Side-chain swaps in a minibinder against a cupin domain

The starting design was a helical minibinder of 64 residues that laid its first two helices across the strands of its target, a cupin type-2 domain-containing protein from flowering plants (Mesangiospermae). Every structure and binding effect described here was computed rather than measured.

Target sequence: MPGGEKRIVRESPTSAYVRFKAGSVEPAHHHTFGHDLVVIKGKKKVWNLTKKESYGLVDGDFLFTPAGDVHRVKYLEDTEFFIRWDGHWDILLDEDLETARNAIDAELGVVDSEKRGGL

Starting design: QSLPLEELLILLPIFKKARKRGDPEQDRGLFNLIRRFADDIFRHGQITRKEYEEGMAELYRLAQ

This is the structural model for those sequences.
């Protein structure tokens, strides 16, 4: 994923320490295997589009994402987390990056509508 | 270059800190993440039985 770095600790089941810079976006995607994560430091928001839920995660927060669940991520700060898949690591994209950025901006209100005209 | 034992030992203080929030579902999930990771590296010979047992004893102690 753009803006991400991964340090593999173990393969199959895959475990890694992952870093993303503030502002990074992971477009909606899914994995063949489910994964657990814990945030070591930082702040990220995860949308599980399959369950229609979202989660704000900071230091020490845990999240499990089931196999096949489609999820989108925004990194609100420089973030490091530890992640373990139940098997091998893969990424199966469901969304392009521009679509993801627009959806996130619309929800978080960081993109002004062009002309709101609300005066 | 990291050693698998060092990576396991990094996770234990994170669990301890997370426990103070008192969220049982979060605690169970993180406990299982750490235990499963420890099982993986032990079963594949990346840590000794003594190291595994000491790590698990600490994990269980923190879970009380």
């Amino acid at each position: 994923m753009p803006g991400g770095e991964k340090r593999i600790v173990r393969e199959s089941p895959t475990s890694a320490y992952v870093r993303f810079k503030a502002g990074s976006v992971e477009p909606a995607h899914h994995h063949t295997f489910g994964h657990d994560l814990v945030v070591i430091k930082g702040k990220k928001k995860v949308w599980n589009l399959t369950k229609k839920e979202s989660y704000g995660l900071v230091d020490g927060d845990f999240l499990f994402t089931p196999a096949g669940d489609v999820h989108r991520v925004k990194y609100l700060e420089d973030t490091e987390f530890f992640i373990r898949w139940d098997g091998h690591w893969d990424i199966l994209l469901d969304e392009d990056l521009e679509t993801a950025r627009n959806a996130i901006d619309a929800e978080l209100g960081v993109v002004d509508s062009e002309k709101r005209g609300g005066l | 270059q990291s050693l698998p034992l060092e990576e396991l030992l990094i996770l234990l203080p994170i669990f301890k800190k997370a426990r103070k929030r008192g969220d049982p579902e979060q605690d169970r999930g993180l406990f299982n993440l750490i235990r499963r990771f420890a099982d993986d590296i032990f079963r594949h010979g990346q840590i000794t039985r003594k190291e595994y047992e000491e790590g698990m004893a600490e994990l269980y102690r923190l879970a009380q």

From the binder's first helix, E7 reached target R7, V9 and Y17, L11 and I14 rested on target F82 and I40, and R21 paired with target D61. On the second helix, Q26 hydrogen-bonded to the backbone of target F62, while L30, L33 and F37 covered a largely hydrophobic surface around target V38 and F82. Binder R36, D40 and H44 made polar contacts with target D36, R84 and R10, respectively.

The first variant carried the binder swaps S2W/L33W, and predicted binding was far weaker. Binder L33 had nestled among target V38, F62, F82 and their neighbours, whereas S2 only grazed the target. The variant could not be placed reliably, so crowding by tryptophan at position 33 remained an inference.

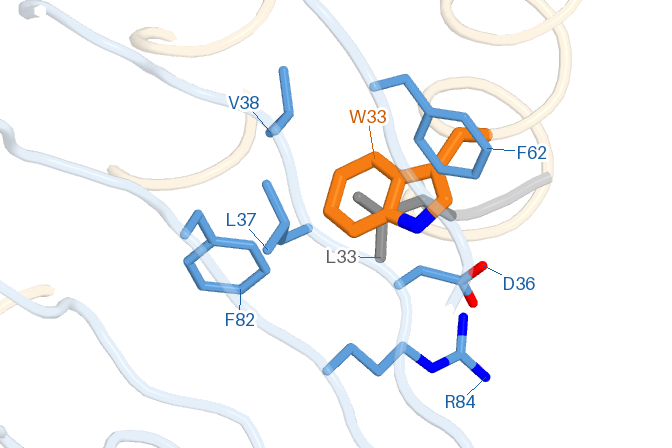
Binder L33W beside target D36, L37, V38, F62, F82 and R84, with the old side chain gray, the new one orange and target residues blue. Dashes in these pictures mark polar contacts in a single prediction; some don't hold up in repeat predictions, and the text doesn't count them.

With L11S/A18S/G29L, predicted affinity fell relative to the starting design. Binder L11 had covered target F82, while A18 and G29 hardly reached the target. No dependable binding geometry emerged, but a small, polar serine at position 11 may have given up useful hydrophobic contact.

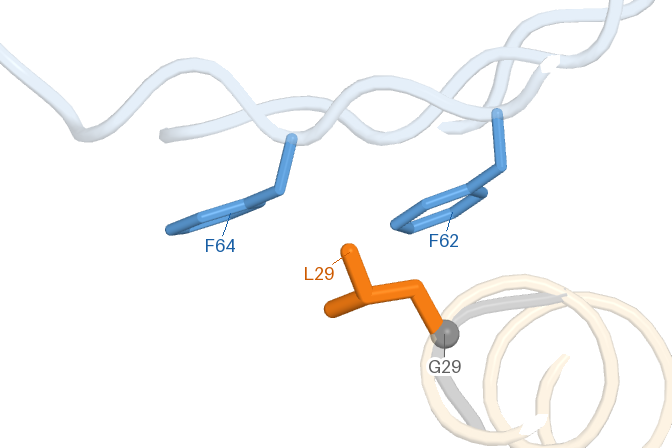
Binder G29L near target F62 and F64, with the variant superimposed on the earlier design's pose.

R36E/D40E brought a large predicted loss. The original binder residues had formed salt bridges with target D36 and R84. One swap reversed a charge and the other lengthened an acidic side chain, but the variant's placement was too uncertain to show which mattered.

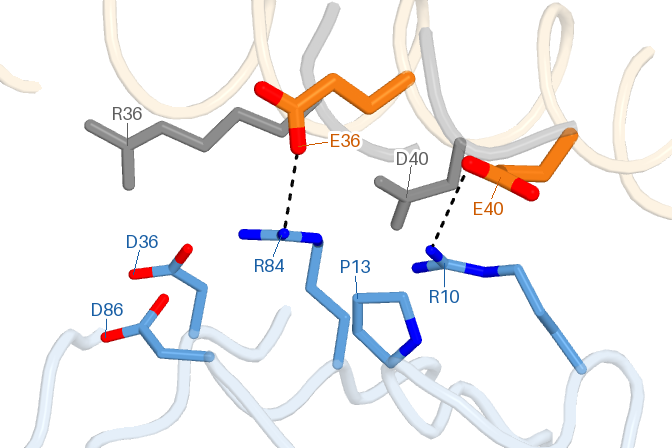
Binder R36E/D40E with target R10, P13, D36, R84 and D86.

The modelled interface deteriorated with L30A/Q46N. Binder L30 had leaned on target V38, and Q46 had only brushed target V9 and R10. Alanine was perhaps too short to stand in for leucine, although the new contacts could not be established.

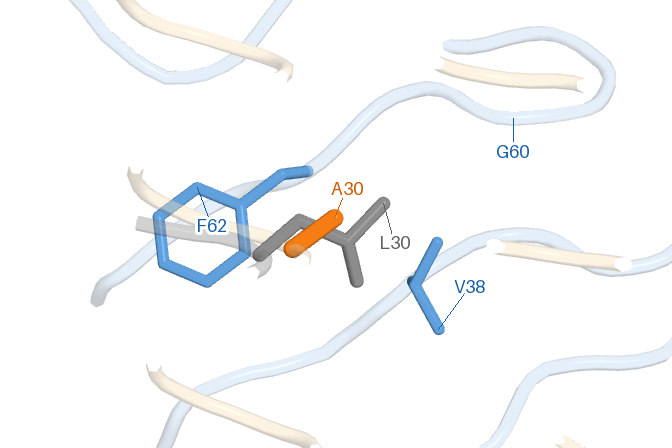
Binder L30A beside target V38, G60 and F62.

G29Y/L30T/D40Y was predicted to be severely damaging. The swaps removed the leucine against target V38 and the charge paired with target R84, and added a ring where glycine had skimmed target F62. Any of these could have contributed, and the complex had no trustworthy model.

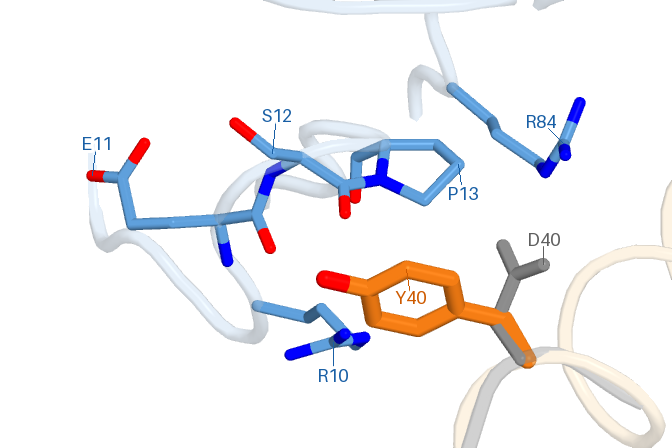
Binder D40Y near target R10, P13 and R84, overlaid on the earlier design's pose.

Predicted affinity fell sharply for Q26W/R36E. Binder Q26 had hydrogen-bonded to the backbone of target F62, an arrangement that bulky tryptophan might not reproduce, and glutamate could not replace arginine's salt bridge with target D36. How this variant would sit remained unclear.

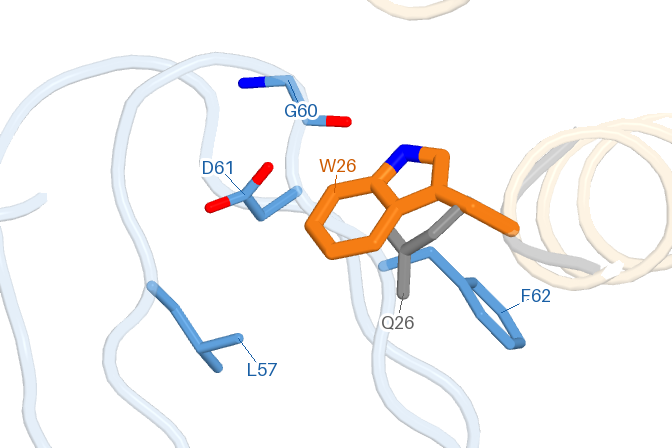
Binder Q26W with target L57, G60, D61 and F62, shown in the earlier design's pose.

For R21Y/L33H/H44W, predicted binding was much weaker. Binder R21 had paired with target D61 and H44 had hydrogen-bonded to target R10, with L33 in the hydrophobic centre between them. A polar histidine plausibly suited that centre poorly, though no reliable placement was available to confirm it.

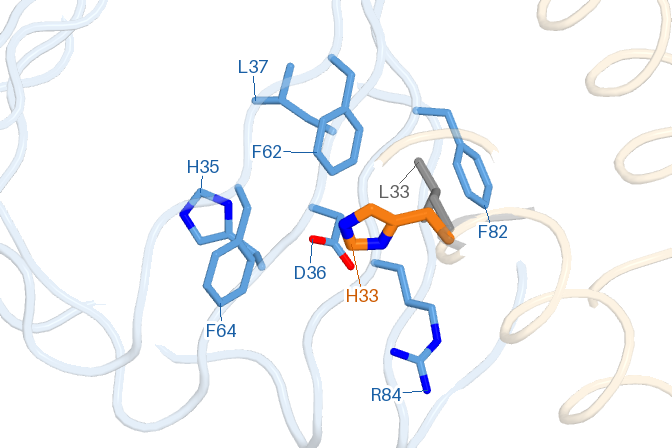
Binder L33H among target D36, L37, F62, F82 and R84, superimposed on the earlier design's pose.

A18S/R21K/L30M gave a predicted loss. Binder K21 kept the salt bridge with target D61 and added a hydrogen bond to the backbone of target D59. Binder M30 still met target V38, and S18 still grazed target G60. These contacts did not explain the decline.

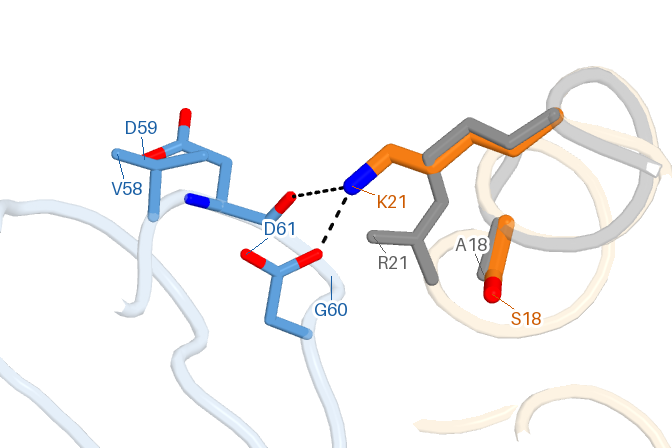
Binder A18S/R21K alongside target V58, D59, G60 and D61.

With Q26M/L33E, the modelled interface deteriorated greatly. Methionine lacked the amide with which binder Q26 had bonded to target F62, and glutamate put a charge where L33 had lain against target V38, F82 and the acidic D36. Burying a carboxylate there would probably be costly, but the variant's position was unresolved.

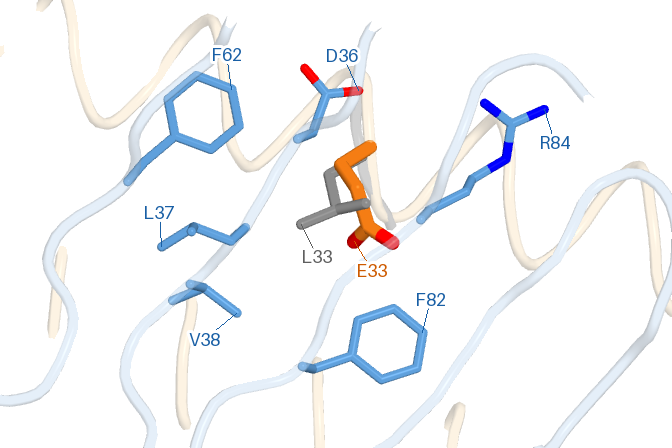
Binder L33E among target D36, V38, F62, F82 and R84, overlaid on the earlier design's pose.

E7F/R36D produced a large predicted gain and became the best design so far. Binder F7 gave up glutamate's salt bridge with target R7 and hydrogen bonds to target Y17, but lay against target V9, Y17 and, newly, F82. Nearby, binder L3 gained contact with target R7 and V9, and binder P4 with target V9. At position 36, the salt bridge gave way to like charges, with binder D36 close to target D36 yet still touching target R84. Broader hydrophobic packing by the first helix seemed the likelier source of the gain, although neither swap was tested alone. Both were carried forward.

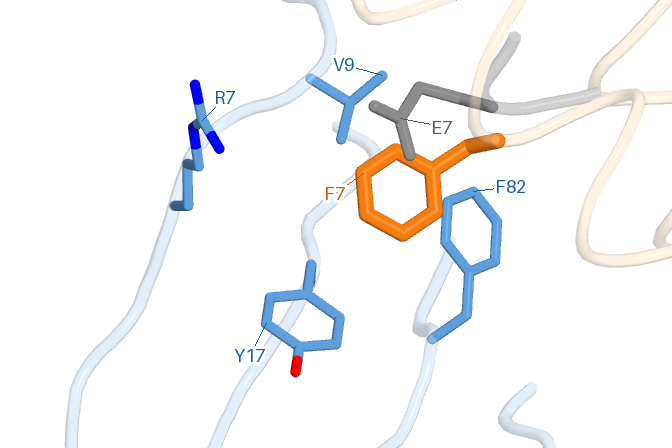
Binder E7F with target R7, V9, Y17 and F82.

On this new background, G29R/L33I made predicted binding far weaker. Isoleucine branches closer to the backbone than leucine and may have fitted target V38, F62 and F82 less well, while arginine added bulk near target F62. With no credible pose, neither explanation could be checked.

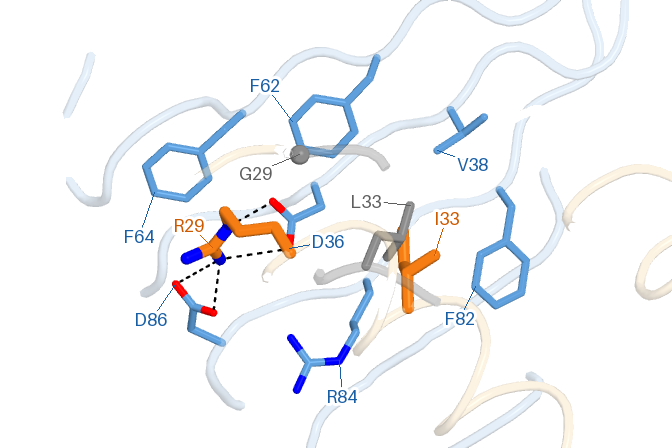
Binder G29R/L33I with target D36, V38, F62, F64, F82 and R84.

A large predicted loss followed L33W/D40L. Binder D40 had touched target R10 and P13 and formed a salt bridge with target R84, which leucine could not supply. As before, a variant with tryptophan at position 33 could not be placed with confidence, suggesting limited room there.

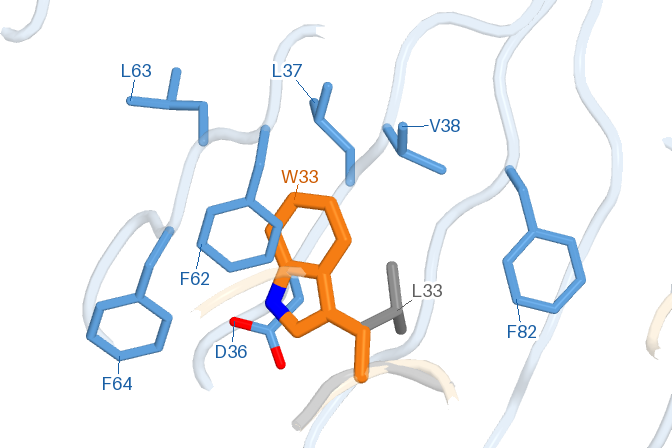
Binder L33W near target D36, V38, F62 and F82, shown in the earlier design's pose.

L33F/H44F/G55A lowered predicted affinity steeply. Binder F33 retained leucine's partners and added target I83, F44 touched target R10 without histidine's hydrogen bond, and A55 made no lasting target contact. Elsewhere, binder L3 left target V9, binder I10 reached target I40, and binder Q46 moved its hydrogen bond from target R10 to the backbone of target V9. These shifts hinted that the larger ring at position 33 altered how the helices sat.

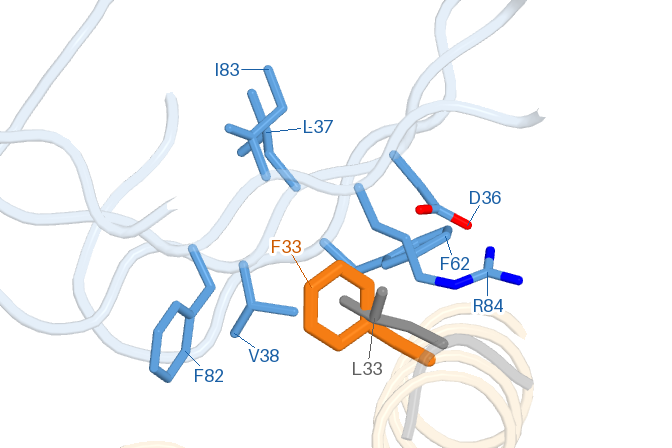
Binder L33F among target V38, F62, F82, I83 and R84.

P4L/F37Y was predicted to be tolerated, with binding essentially unchanged, and was not kept. Binder Y37 preserved the contacts with target V9, S15 and F82 but not R10. Binder L4 lost proline's contact with target V9, and binder L3 and F7 also lost packing. New interactions, including binder E6 with target R7 and binder I10 with target Y17, may have compensated.

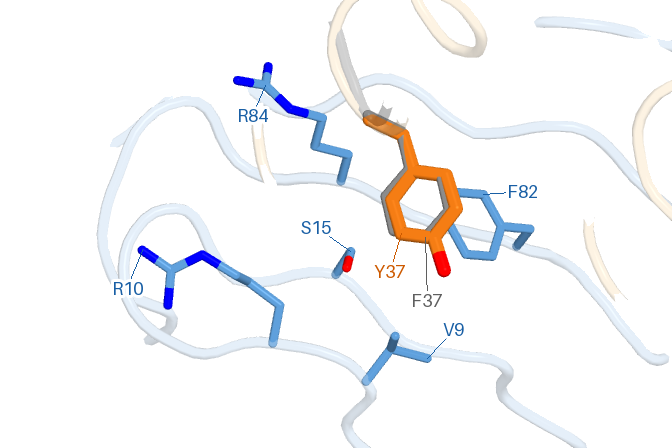
Binder F37Y beside target V9, R10, S15, F82 and R84.

Predicted binding became much weaker with R21N/Q26Y. Binder N21 no longer held any steady target contact, so the salt bridge with target D61 disappeared. Binder Y26 lay against target D61 and F62 but hydrogen-bonded to the backbone of target G60 instead of F62. The new arrangement apparently failed to make up for the old polar pairings.

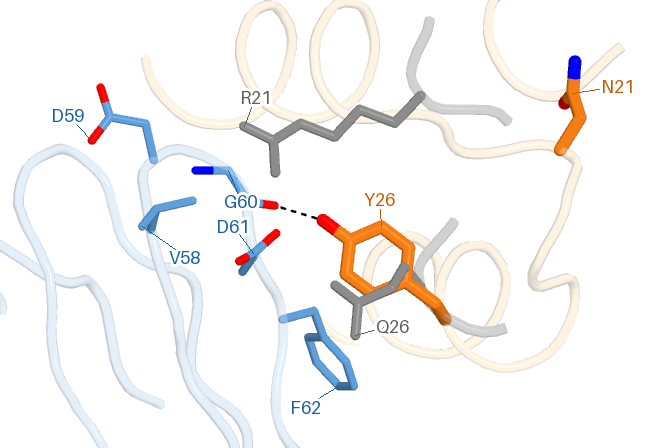
Binder R21N/Q26Y with target V58, D59, G60, D61 and F62.

Under Q26R/L30Y, predicted affinity fell. Binder R26 exchanged the backbone hydrogen bond to target F62 for a salt bridge with target D61, while Y30 kept leucine's contacts with target V38 and F62. Because binder R21 already paired with target D61, a second arginine may have added little.

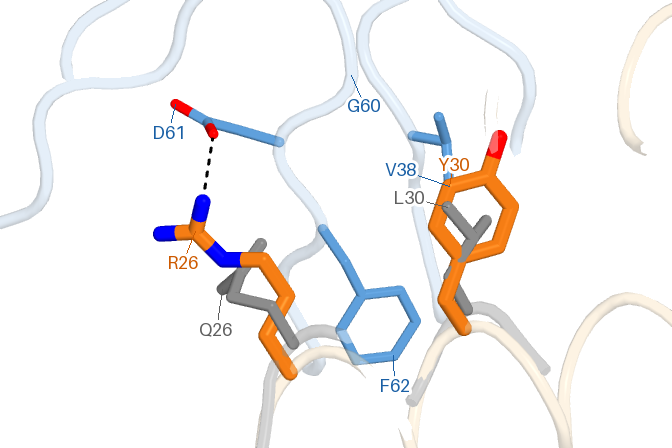
Binder Q26R/L30Y near target V38, G60, D61 and F62.

L3I/L33F/D36R was predicted to be highly damaging. Binder I3 only brushed target R7, where leucine had covered both R7 and V9, and the restored binder R36 did not regain its salt bridge. Binder F33 kept leucine's neighbours, but binder L11 lost target F82. Both variants with phenylalanine at position 33 thus lost some first-helix packing, although other swaps accompanied it each time.

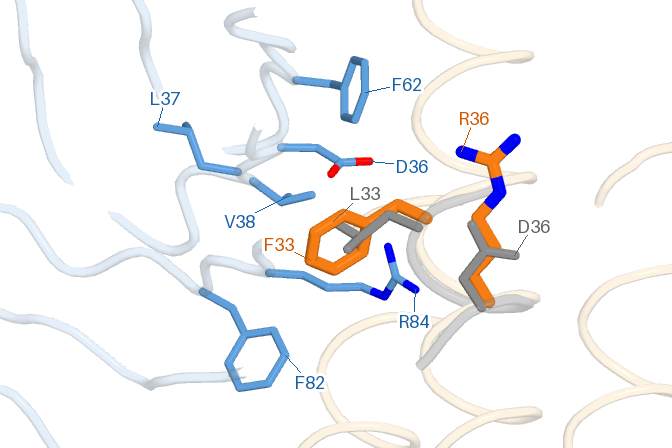
Binder L33F/D36R with target D36, L37, V38, F62, F82 and R84.

With E6R/F7M/H44Y, predicted affinity rose, and this variant became the best design so far. Binder M7 held target Y17 and F82 but not V9, and Y44 lay against target R10 without histidine's hydrogen bond. Binder R6 came near the like-charged target R7, and binder D40 lost contact with target R10. The contacts offered no clear reason for the gain, though flexible methionine or a tyrosine ring against arginine may have fitted better. All three swaps were carried forward.

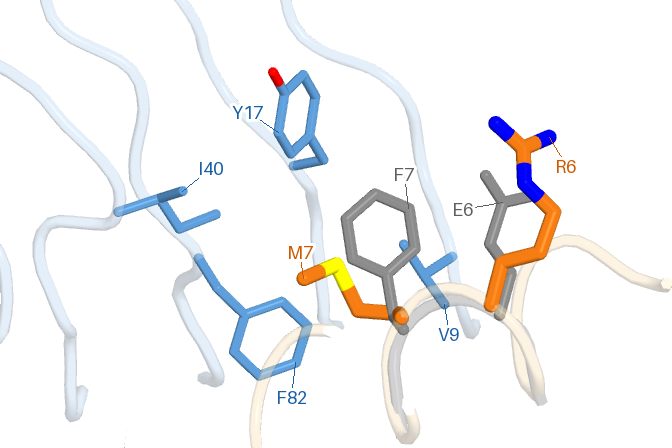
Binder E6R/F7M with target V9, Y17, I40 and F82.

The modelled interface deteriorated sharply with F37I/Y44I. Binder F37 had spanned target V9, S15 and F82, whereas I37 reached only F82. Binder I44 still touched target R10, binder D40 left target P13 and gained a salt bridge with target R10, and binder L3 lost target V9. The branched side chains probably covered this surface less well than the rings.

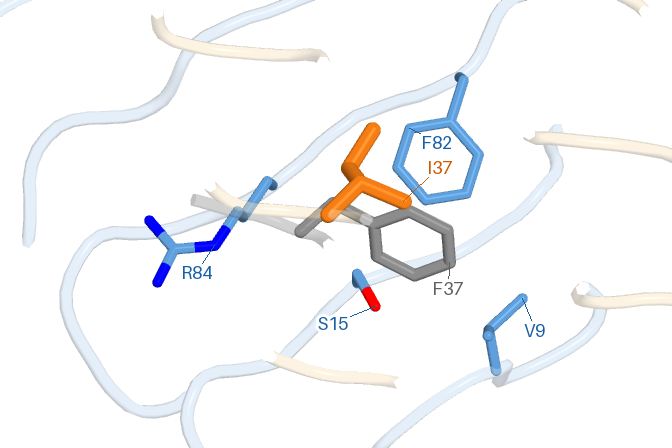
Binder F37I beside target V9, S15, F82 and R84.

The best design overall therefore carried E6R/E7M/R36D/H44Y relative to the start. Its predicted binding was far stronger than the starting design's, and its interface was modelled with confidence.

Final design: QSLPLRMLLILLPIFKKARKRGDPEQDRGLFNLIRDFADDIFRYGQITRKEYEEGMAELYRLAQ

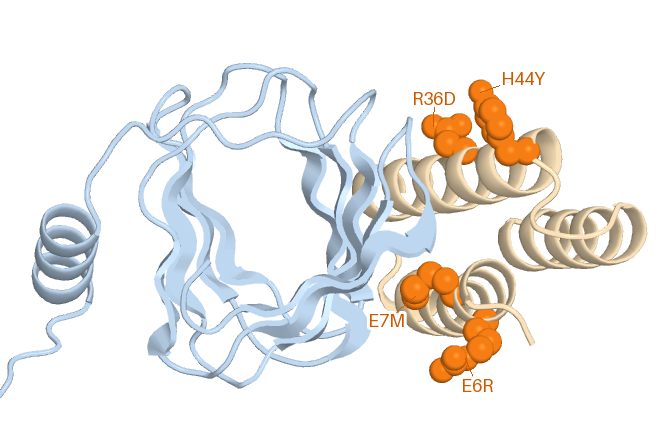
The whole final complex, with the target pale blue, the binder pale orange and side chains that differ from the start as orange spheres.

The predictions favored a binder that covered the target's hydrophobic strand surface and kept polar partners around its edge. At the centre, they favored leucine at binder position 33, against target V38, F62 and F82, supported by L11, L30 and an aromatic ring at position 37. Both improved designs had a hydrophobic side chain at binder position 7, phenylalanine or methionine, against target Y17 and F82. Around the edge, the preferred pairings were binder R21 with target D61, binder Q26 with the backbone of target F62, binder D40 with target R84, and binder Y44 with target R10. Binder R6 and D36 accompanied gains, but both sat near like charges and neither was shown to help by itself.

The predictions disfavored variants that placed a bulkier, beta-branched, polar or charged residue at binder position 33, trimmed the surrounding hydrophobic side chains, or removed the salt bridges to target D61 and R84. Because swaps always came in groups, these preferences described patterns across variants rather than isolated effects.